Redesigning a nanobody against a Wzt C-terminal domain-containing protein

The target is a Wzt C-terminal domain-containing protein from Bacillales.

Target sequence, possibly one domain of the protein: MINSITICENITKEFKSINEKKIFTPKDAHVCALIELSKIEEDTYINIEWTIDDSKQEIIGIYQLPLIGKEDNSRFAVAGLDIQLLLSENIIYKTSQIKVTVYLDSNIEYKISNDFIVKPYIAYKGNKIKSINLHTSSKEWEI

Starting nanobody, numbered sequentially along the chain: QVQLVESGGGLVQPGRSLRLSCAASGYTFRIFLMAWYRQAPGKQRELVASISIDGSTHYADSVKGRFTISRDNGKNTVYLQMNSLKPEDTAVYYCNVGASNYWGQGTQVTVSS

All structures and binding outcomes described here are computed predictions, not measurements.

The first trial makes two replacements in the nanobody, Tyr27His in the CDR1 loop and Asn101Thr in CDR3, and predicted affinity falls. In the starting design, which is the parent sequence for now, Tyr27 rests against the target's Ile59, while Asn101 only grazes the target's Asn47, Gln64 and Asp105. The variant cannot be placed reliably on the target, so there are no new contacts to compare. Histidine may be too polar a partner for isoleucine, but either replacement could be responsible.

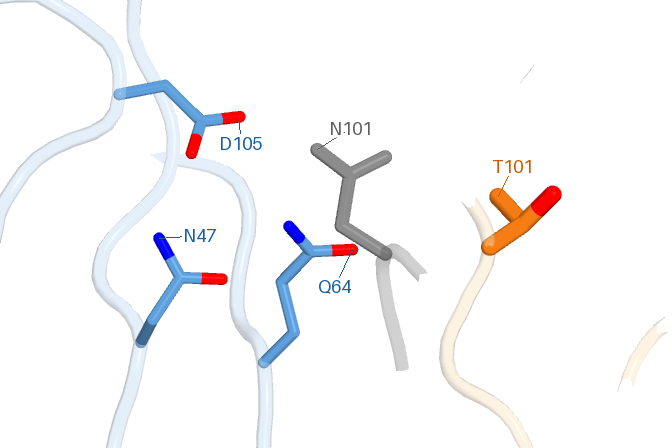
Asn101Thr overlaid on the parent's pose near target Asn47, Gln64 and Asp105, with the old side chain in gray, the new one in orange and target residues in blue. Only one of the repeated predictions is pictured each time, with dashes for its possible hydrogen bonds; the discussion ignores those that don't recur across predictions.

The second trial is Tyr27Leu, which leaves predicted binding essentially unchanged. Leucine makes only light contact with the target's Glu58 and Ile59, while the nanobody's Phe32 picks up a contact with Ile59. An aromatic ring therefore seems dispensable at position 27 if another hydrophobic side chain takes its place. The parent sequence stays as it is.

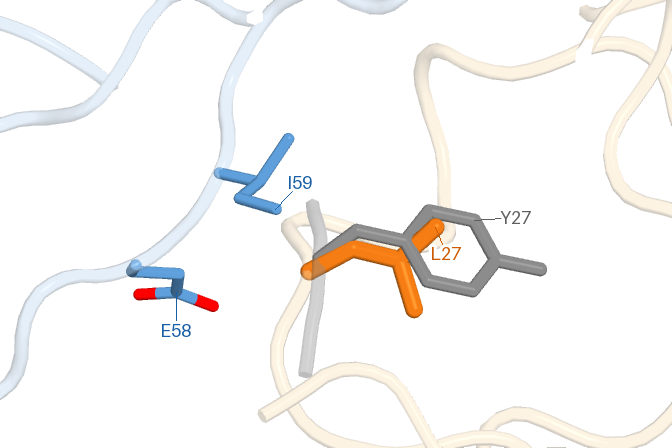
Tyr27Leu beside target Glu58 and Ile59.

With Tyr27Ser, the third trial, predicted binding is reduced. The tyrosine's contact with target Ile59 gives way to a model with no dependable binding position. Serine is small and polar, and since leucine is tolerated here, the likely problem is the loss of nonpolar bulk next to Ile59.

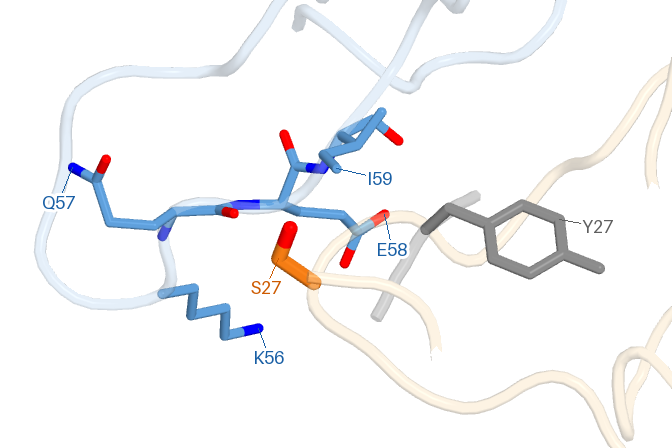
Tyr27Ser overlaid on the parent's pose, with target Lys56, Gln57, Glu58 and Ile59.

The fourth trial pairs Gly26Thr in CDR1 with Ile53Leu in CDR2 and is predicted to impair binding. In the parent sequence, the backbone of Gly26 forms a hydrogen bond with the backbone of target Ile59, and Ile53 brushes Leu85 on a target helix. The variant's placement is uncertain. Threonine restricts the backbone much more than glycine does, which could disturb that bond, although the two replacements cannot be judged separately.

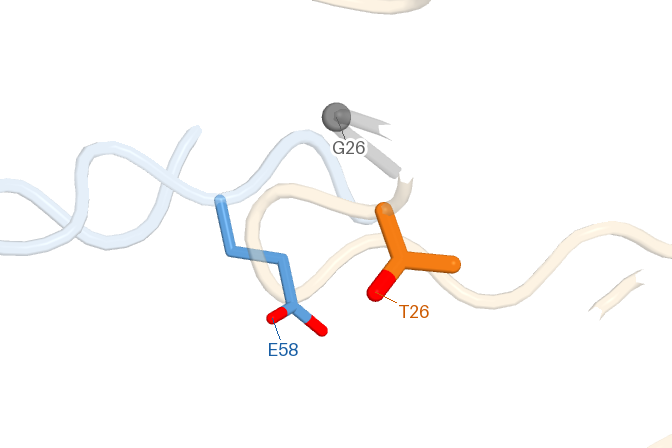
Gly26Thr overlaid on the parent's pose, near target Glu58.

Tyr27His and Phe32Trp, both in CDR1, make up the fifth trial, and predicted affinity drops. Phe32 normally lies along a target strand, across Ile60, Gly61 and Ile62, but the model finds no convincing arrangement for this variant. Tryptophan might crowd the strand. However, the histidine also appears in the first trial and could account for both results.

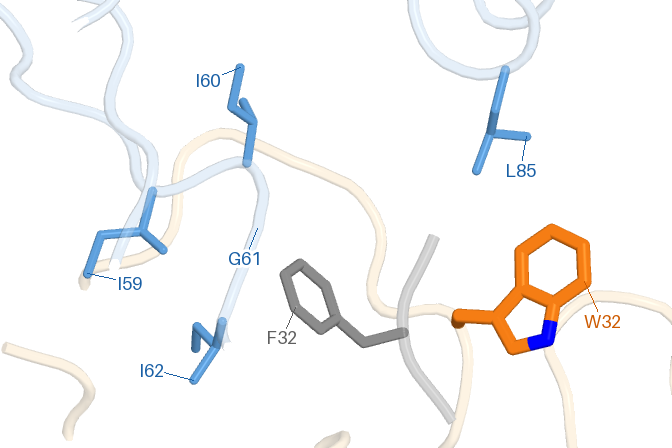
Phe32Trp overlaid on the parent's pose, with target Ile59, Ile60, Gly61, Ile62 and Leu85.

The sixth trial makes the single replacement Gly26Ala. Predicted binding is reduced, and the complex can no longer be modelled with confidence. Alanine adds only a methyl group and could in principle make the same backbone hydrogen bond to target Ile59. Glycine can adopt backbone angles that are costly for other residues, so a plausible reading is that CDR1 needs that freedom to present its backbone to the target.

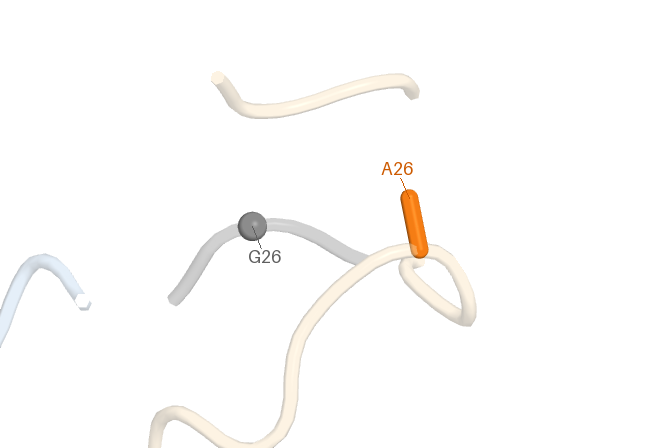
Gly26Ala overlaid on the parent's pose, with no target residue near enough to be drawn.

The seventh trial combines Tyr27Leu with Tyr102Lys in CDR3, and predicted affinity rises. Leu27 rests against target Ile59, as the tyrosine did. At position 102, a tyrosine that touched and hydrogen-bonded to target Glu49 becomes a lysine that forms a salt bridge with it, while keeping the contact with target Ile62. Lysine suits this spot because it offers both a positive tip and a nonpolar stem.

Elsewhere, the nanobody's Val2 and Phe32 gain contacts with Ile59, and Asn101 gains a hydrogen bond to target Tyr103. Because Tyr27Leu alone is neutral, the lysine is the likelier source of the gain, though it is not tested by itself. Both replacements enter the parent sequence.

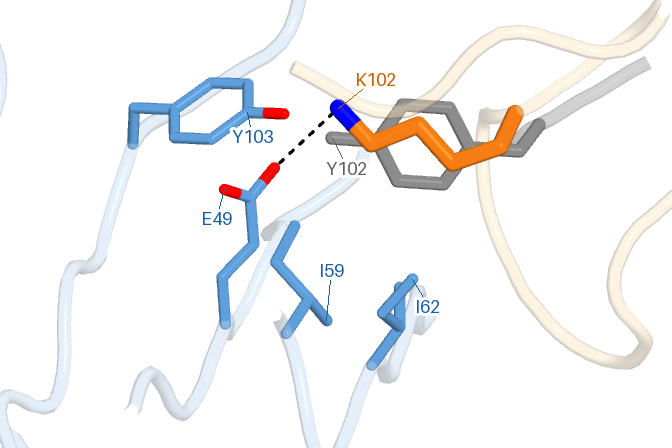
Tyr102Lys among target Glu49, Ile59, Ile62 and Tyr103.

In the eighth trial, Gly26Thr and Leu27Gln together are predicted to impair binding severely. Both positions normally engage target Ile59, one through its backbone and the other through its side chain, and the variant has no trustworthy placement. Losing glycine's flexibility and putting a polar amide beside isoleucine could each do harm, but their shares are unknown.

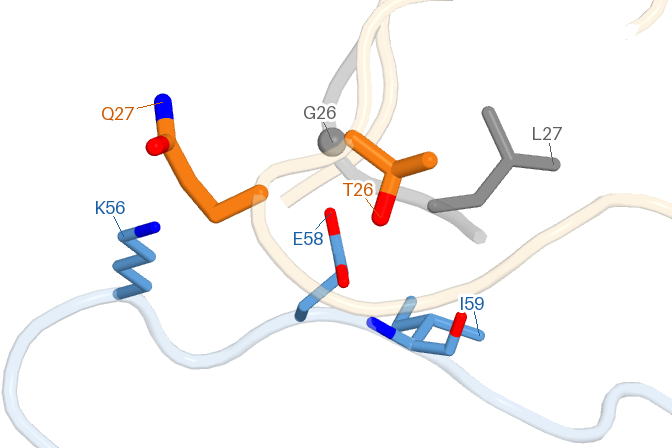
Gly26Thr and Leu27Gln overlaid on the parent's pose, with target Lys56, Glu58 and Ile59.

The ninth trial, Thr28Val in CDR1, is predicted to improve binding. Valine has nearly the same shape as threonine, with a methyl in place of the hydroxyl. It gives up a hydrogen bond to target Glu58 but still touches that residue, keeps the backbone bond to Ile59 and the contact with Ile91, and also reaches Ile60. Between these target isoleucines, extra nonpolar surface appears to be worth more than the lost bond. Val28 joins the parent sequence.

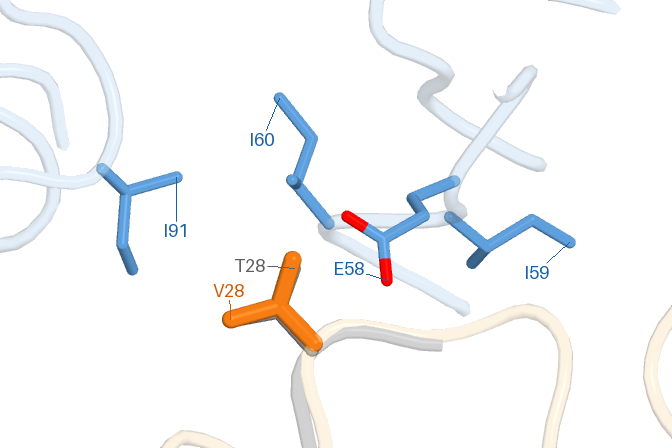
Thr28Val with target Glu58, Ile59, Ile60 and Ile91.

Predicted affinity falls sharply with Arg30Ile in CDR1, the tenth trial. Arg30 forms a salt bridge with Glu89 on the target helix, hydrogen-bonds to that residue's backbone and leans against Ile91. Isoleucine can make neither polar interaction and only skims the two target residues. Although it sits close to position 28, this position evidently calls for different chemistry, probably reach and positive charge.

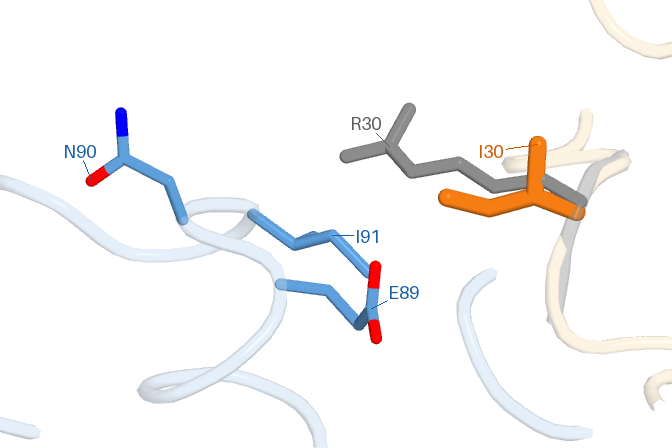
Arg30Ile beside target Glu89, Asn90 and Ile91.

The eleventh trial restores tyrosine through Leu27Tyr, and predicted binding is about the same. Either side chain lies against target Ile59. The nanobody's Ile53 loses a contact with target Leu85, at no evident cost. This supports the idea that position 27 accepts more than one large hydrophobic residue, and that the seventh trial's gain owes more to Lys102. The parent sequence keeps leucine.

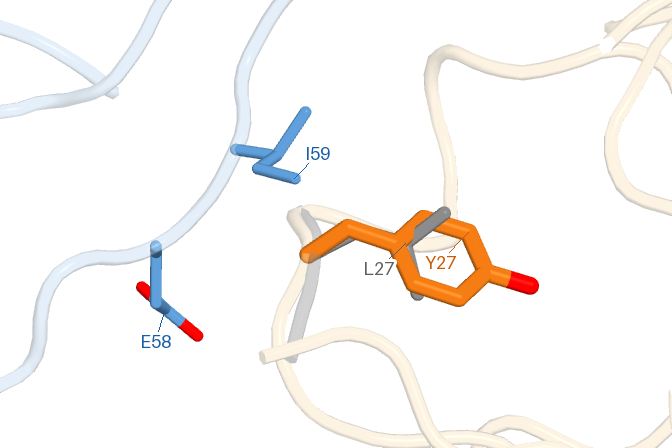
Leu27Tyr beside target Glu58 and Ile59.

Val28Glu is the twelfth trial, and it is predicted to impair binding. The nanobody settles in a different orientation, in which Glu28 has no consistent partner on the target. In the original arrangement, its negative charge would sit next to target Glu58 and against the nonpolar Ile60 and Ile91. Repulsion and the cost of burying a charge are both plausible reasons for the shift.

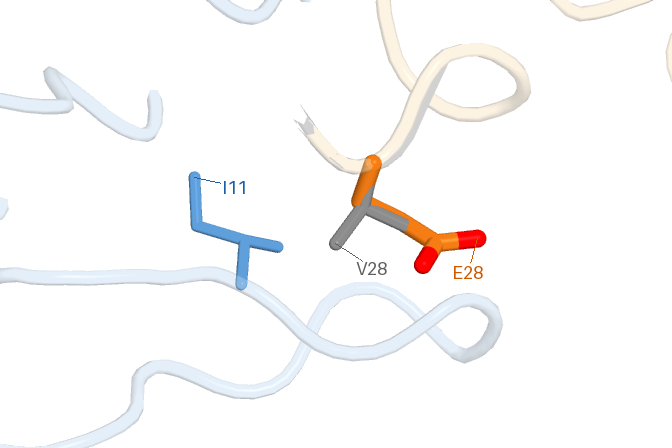
Val28Glu near target Ile11, with the parent nanobody overlaid on the variant's pose.

In the thirteenth trial, Asn101Leu, predicted affinity falls. Asn101 hydrogen-bonds to target Asn47 and Tyr103, which a leucine side chain cannot do. Leucine instead touches target Tyr45 and Gln64 and forms a hydrogen bond to Gln64 through its backbone. Its CDR3 neighbours lose ground as well: Ala99 no longer makes its backbone bond with Gln64, and Ser100 leaves target Ile62. The new contacts apparently do not make up for the disturbed polar network.

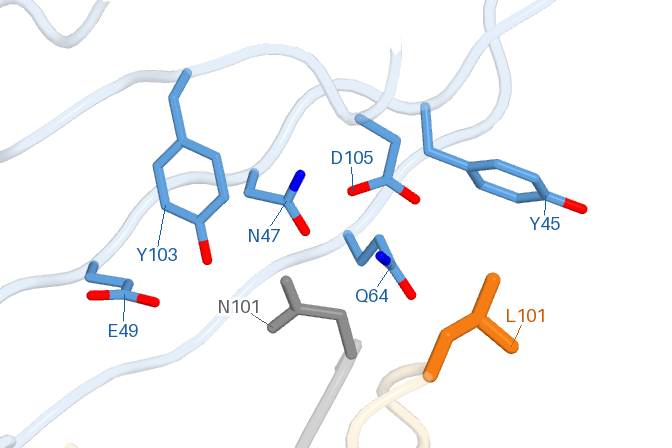
Asn101Leu among target Tyr45, Asn47, Glu49, Gln64, Tyr103 and Asp105.

The fourteenth trial is Phe32Leu, and predicted binding is greatly improved. Phenylalanine spans the target from Ile59 to Ile62, whereas leucine touches only Gly61. Meanwhile, in CDR3, Val97 gains a contact with target Ile62 and Ser100 with target Tyr63. The smaller side chain may let the nanobody settle more snugly against the strand, so a residue that makes fewer contacts itself can still benefit the whole interface. Leu32 is carried into the parent sequence.

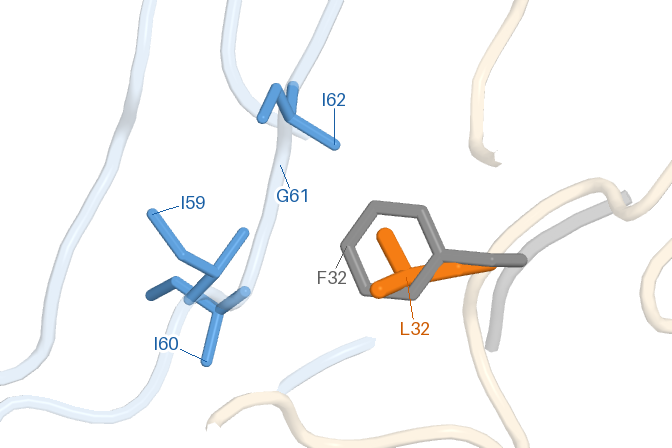
Phe32Leu along target Ile59, Ile60, Gly61 and Ile62.

Ile31Pro in CDR1, the fifteenth trial, brings a steep fall in predicted affinity. Ile31 nestles among target Ile60, Leu85, Glu89 and Ile91, a largely hydrophobic patch where strand and helix meet. With proline, the model cannot settle on a credible complex. Proline has less reach and constrains the backbone, so it may both leave the patch unfilled and distort the loop.

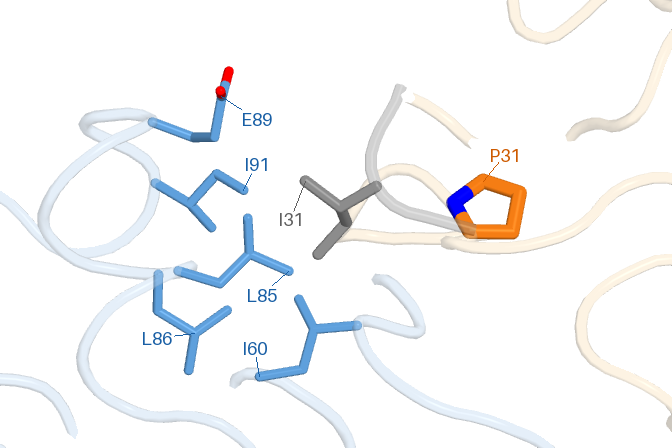
Ile31Pro overlaid on the parent's pose, with target Ile60, Leu85, Leu86, Glu89 and Ile91.

The sixteenth trial makes the replacement Ser100Thr in CDR3, and predicted binding is greatly reduced. Threonine keeps serine's contacts with target Ile62 and Tyr63 and adds Gln64, while the nanobody's Val97 loses its contact with Ile62. The extra methyl may prop CDR3 away from the strand, but these modest contact changes do not explain so large a loss.

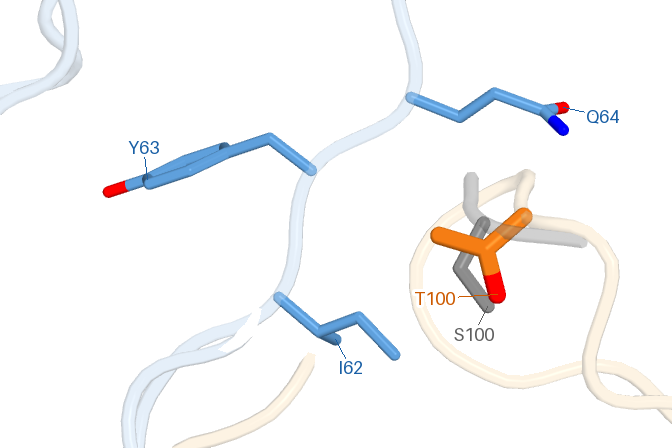
Ser100Thr along target Ile62, Tyr63 and Gln64.

Asn101Ser, in the seventeenth trial, is predicted to impair binding. In the current parent sequence, Asn101 hydrogen-bonds to target Asn47, Tyr103 and Asp105. Serine retains only the bond to Asn47. Taken with the leucine result, this suggests that the site favors the length of asparagine together with its amide, which can donate and accept hydrogen bonds in several directions.

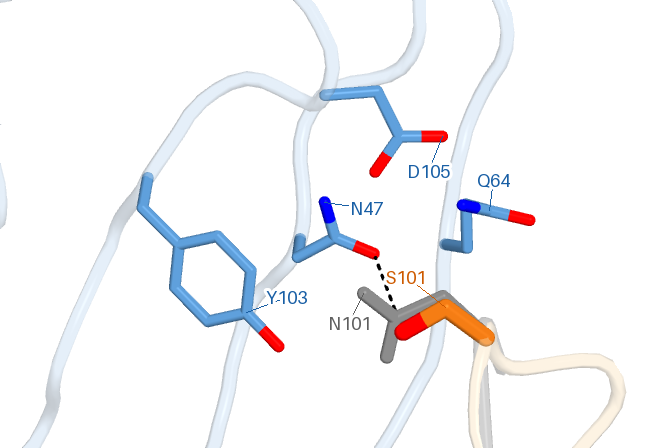
Asn101Ser with target Asn47, Gln64, Tyr103 and Asp105.

The eighteenth trial combines Gly26Arg with Leu32Gly, and predicted affinity falls a long way. In the parent sequence, these positions supply a backbone bond to target Ile59 and a contact with target Gly61, while the variant's position on the target is unresolved. Arginine removes the flexibility at position 26, and glycine at 32 may leave a gap over the strand. Either or both could cause the loss.

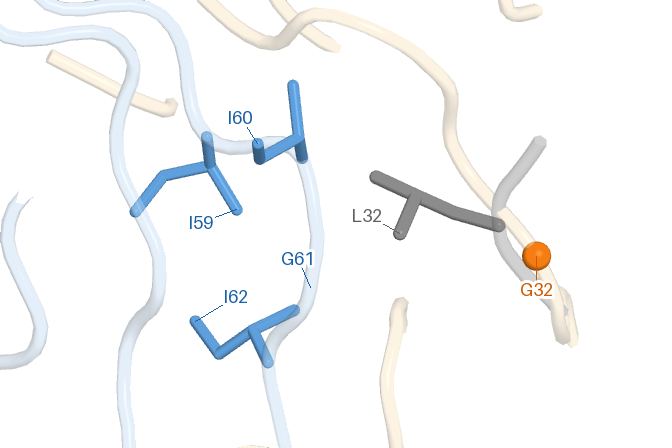
Leu32Gly overlaid on the parent's pose, with target Ile59, Ile60, Gly61 and Ile62.

The best design overall is the one from the fourteenth trial, carrying Tyr27Leu, Thr28Val, Phe32Leu and Tyr102Lys. Its predicted binding is far better than that of the starting nanobody, and its interface is modelled with confidence.

Final sequence: QVQLVESGGGLVQPGRSLRLSCAASGLVFRILLMAWYRQAPGKQRELVASISIDGSTHYADSVKGRFTISRDNGKNTVYLQMNSLKPEDTAVYYCNVGASNKWGQGTQVTVSS

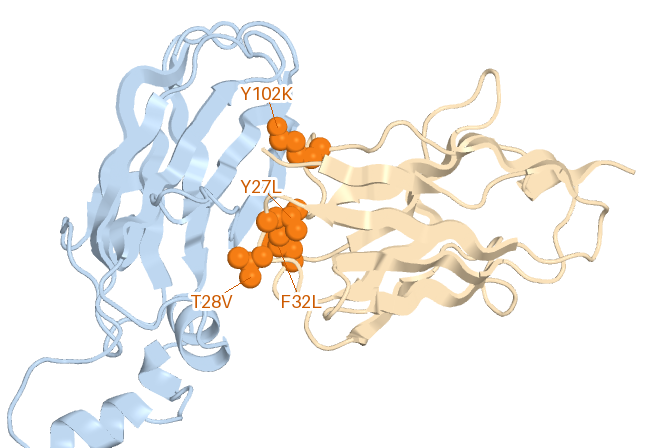
The final complex, with the target in pale blue, the nanobody in pale orange and side chains that differ from the start as orange spheres.

The predictions favor a binder that follows the target from Ile59 to Gln64, held by backbone hydrogen bonds from nanobody positions 26, 28 and 99. In CDR1, they favor glycine at 26, leucine or tyrosine at 27 against target Ile59, and valine at 28 and isoleucine at 31 against target Ile60 and Ile91. Over target Gly61, leucine at 32 is preferred to phenylalanine, and serine suits position 100 beside target Ile62 and Tyr63.

Around this largely nonpolar core, the predictions favor specific polar partners: Arg30 for target Glu89, Lys102 for target Glu49, and Asn101 for target Asn47, Tyr103 and Asp105. They argue against adding a side chain at 26, a small polar residue at 27, a negative charge at 28, losing the arginine at 30, proline at 31, even threonine's slight extra bulk at 100, and giving up the amide at 101.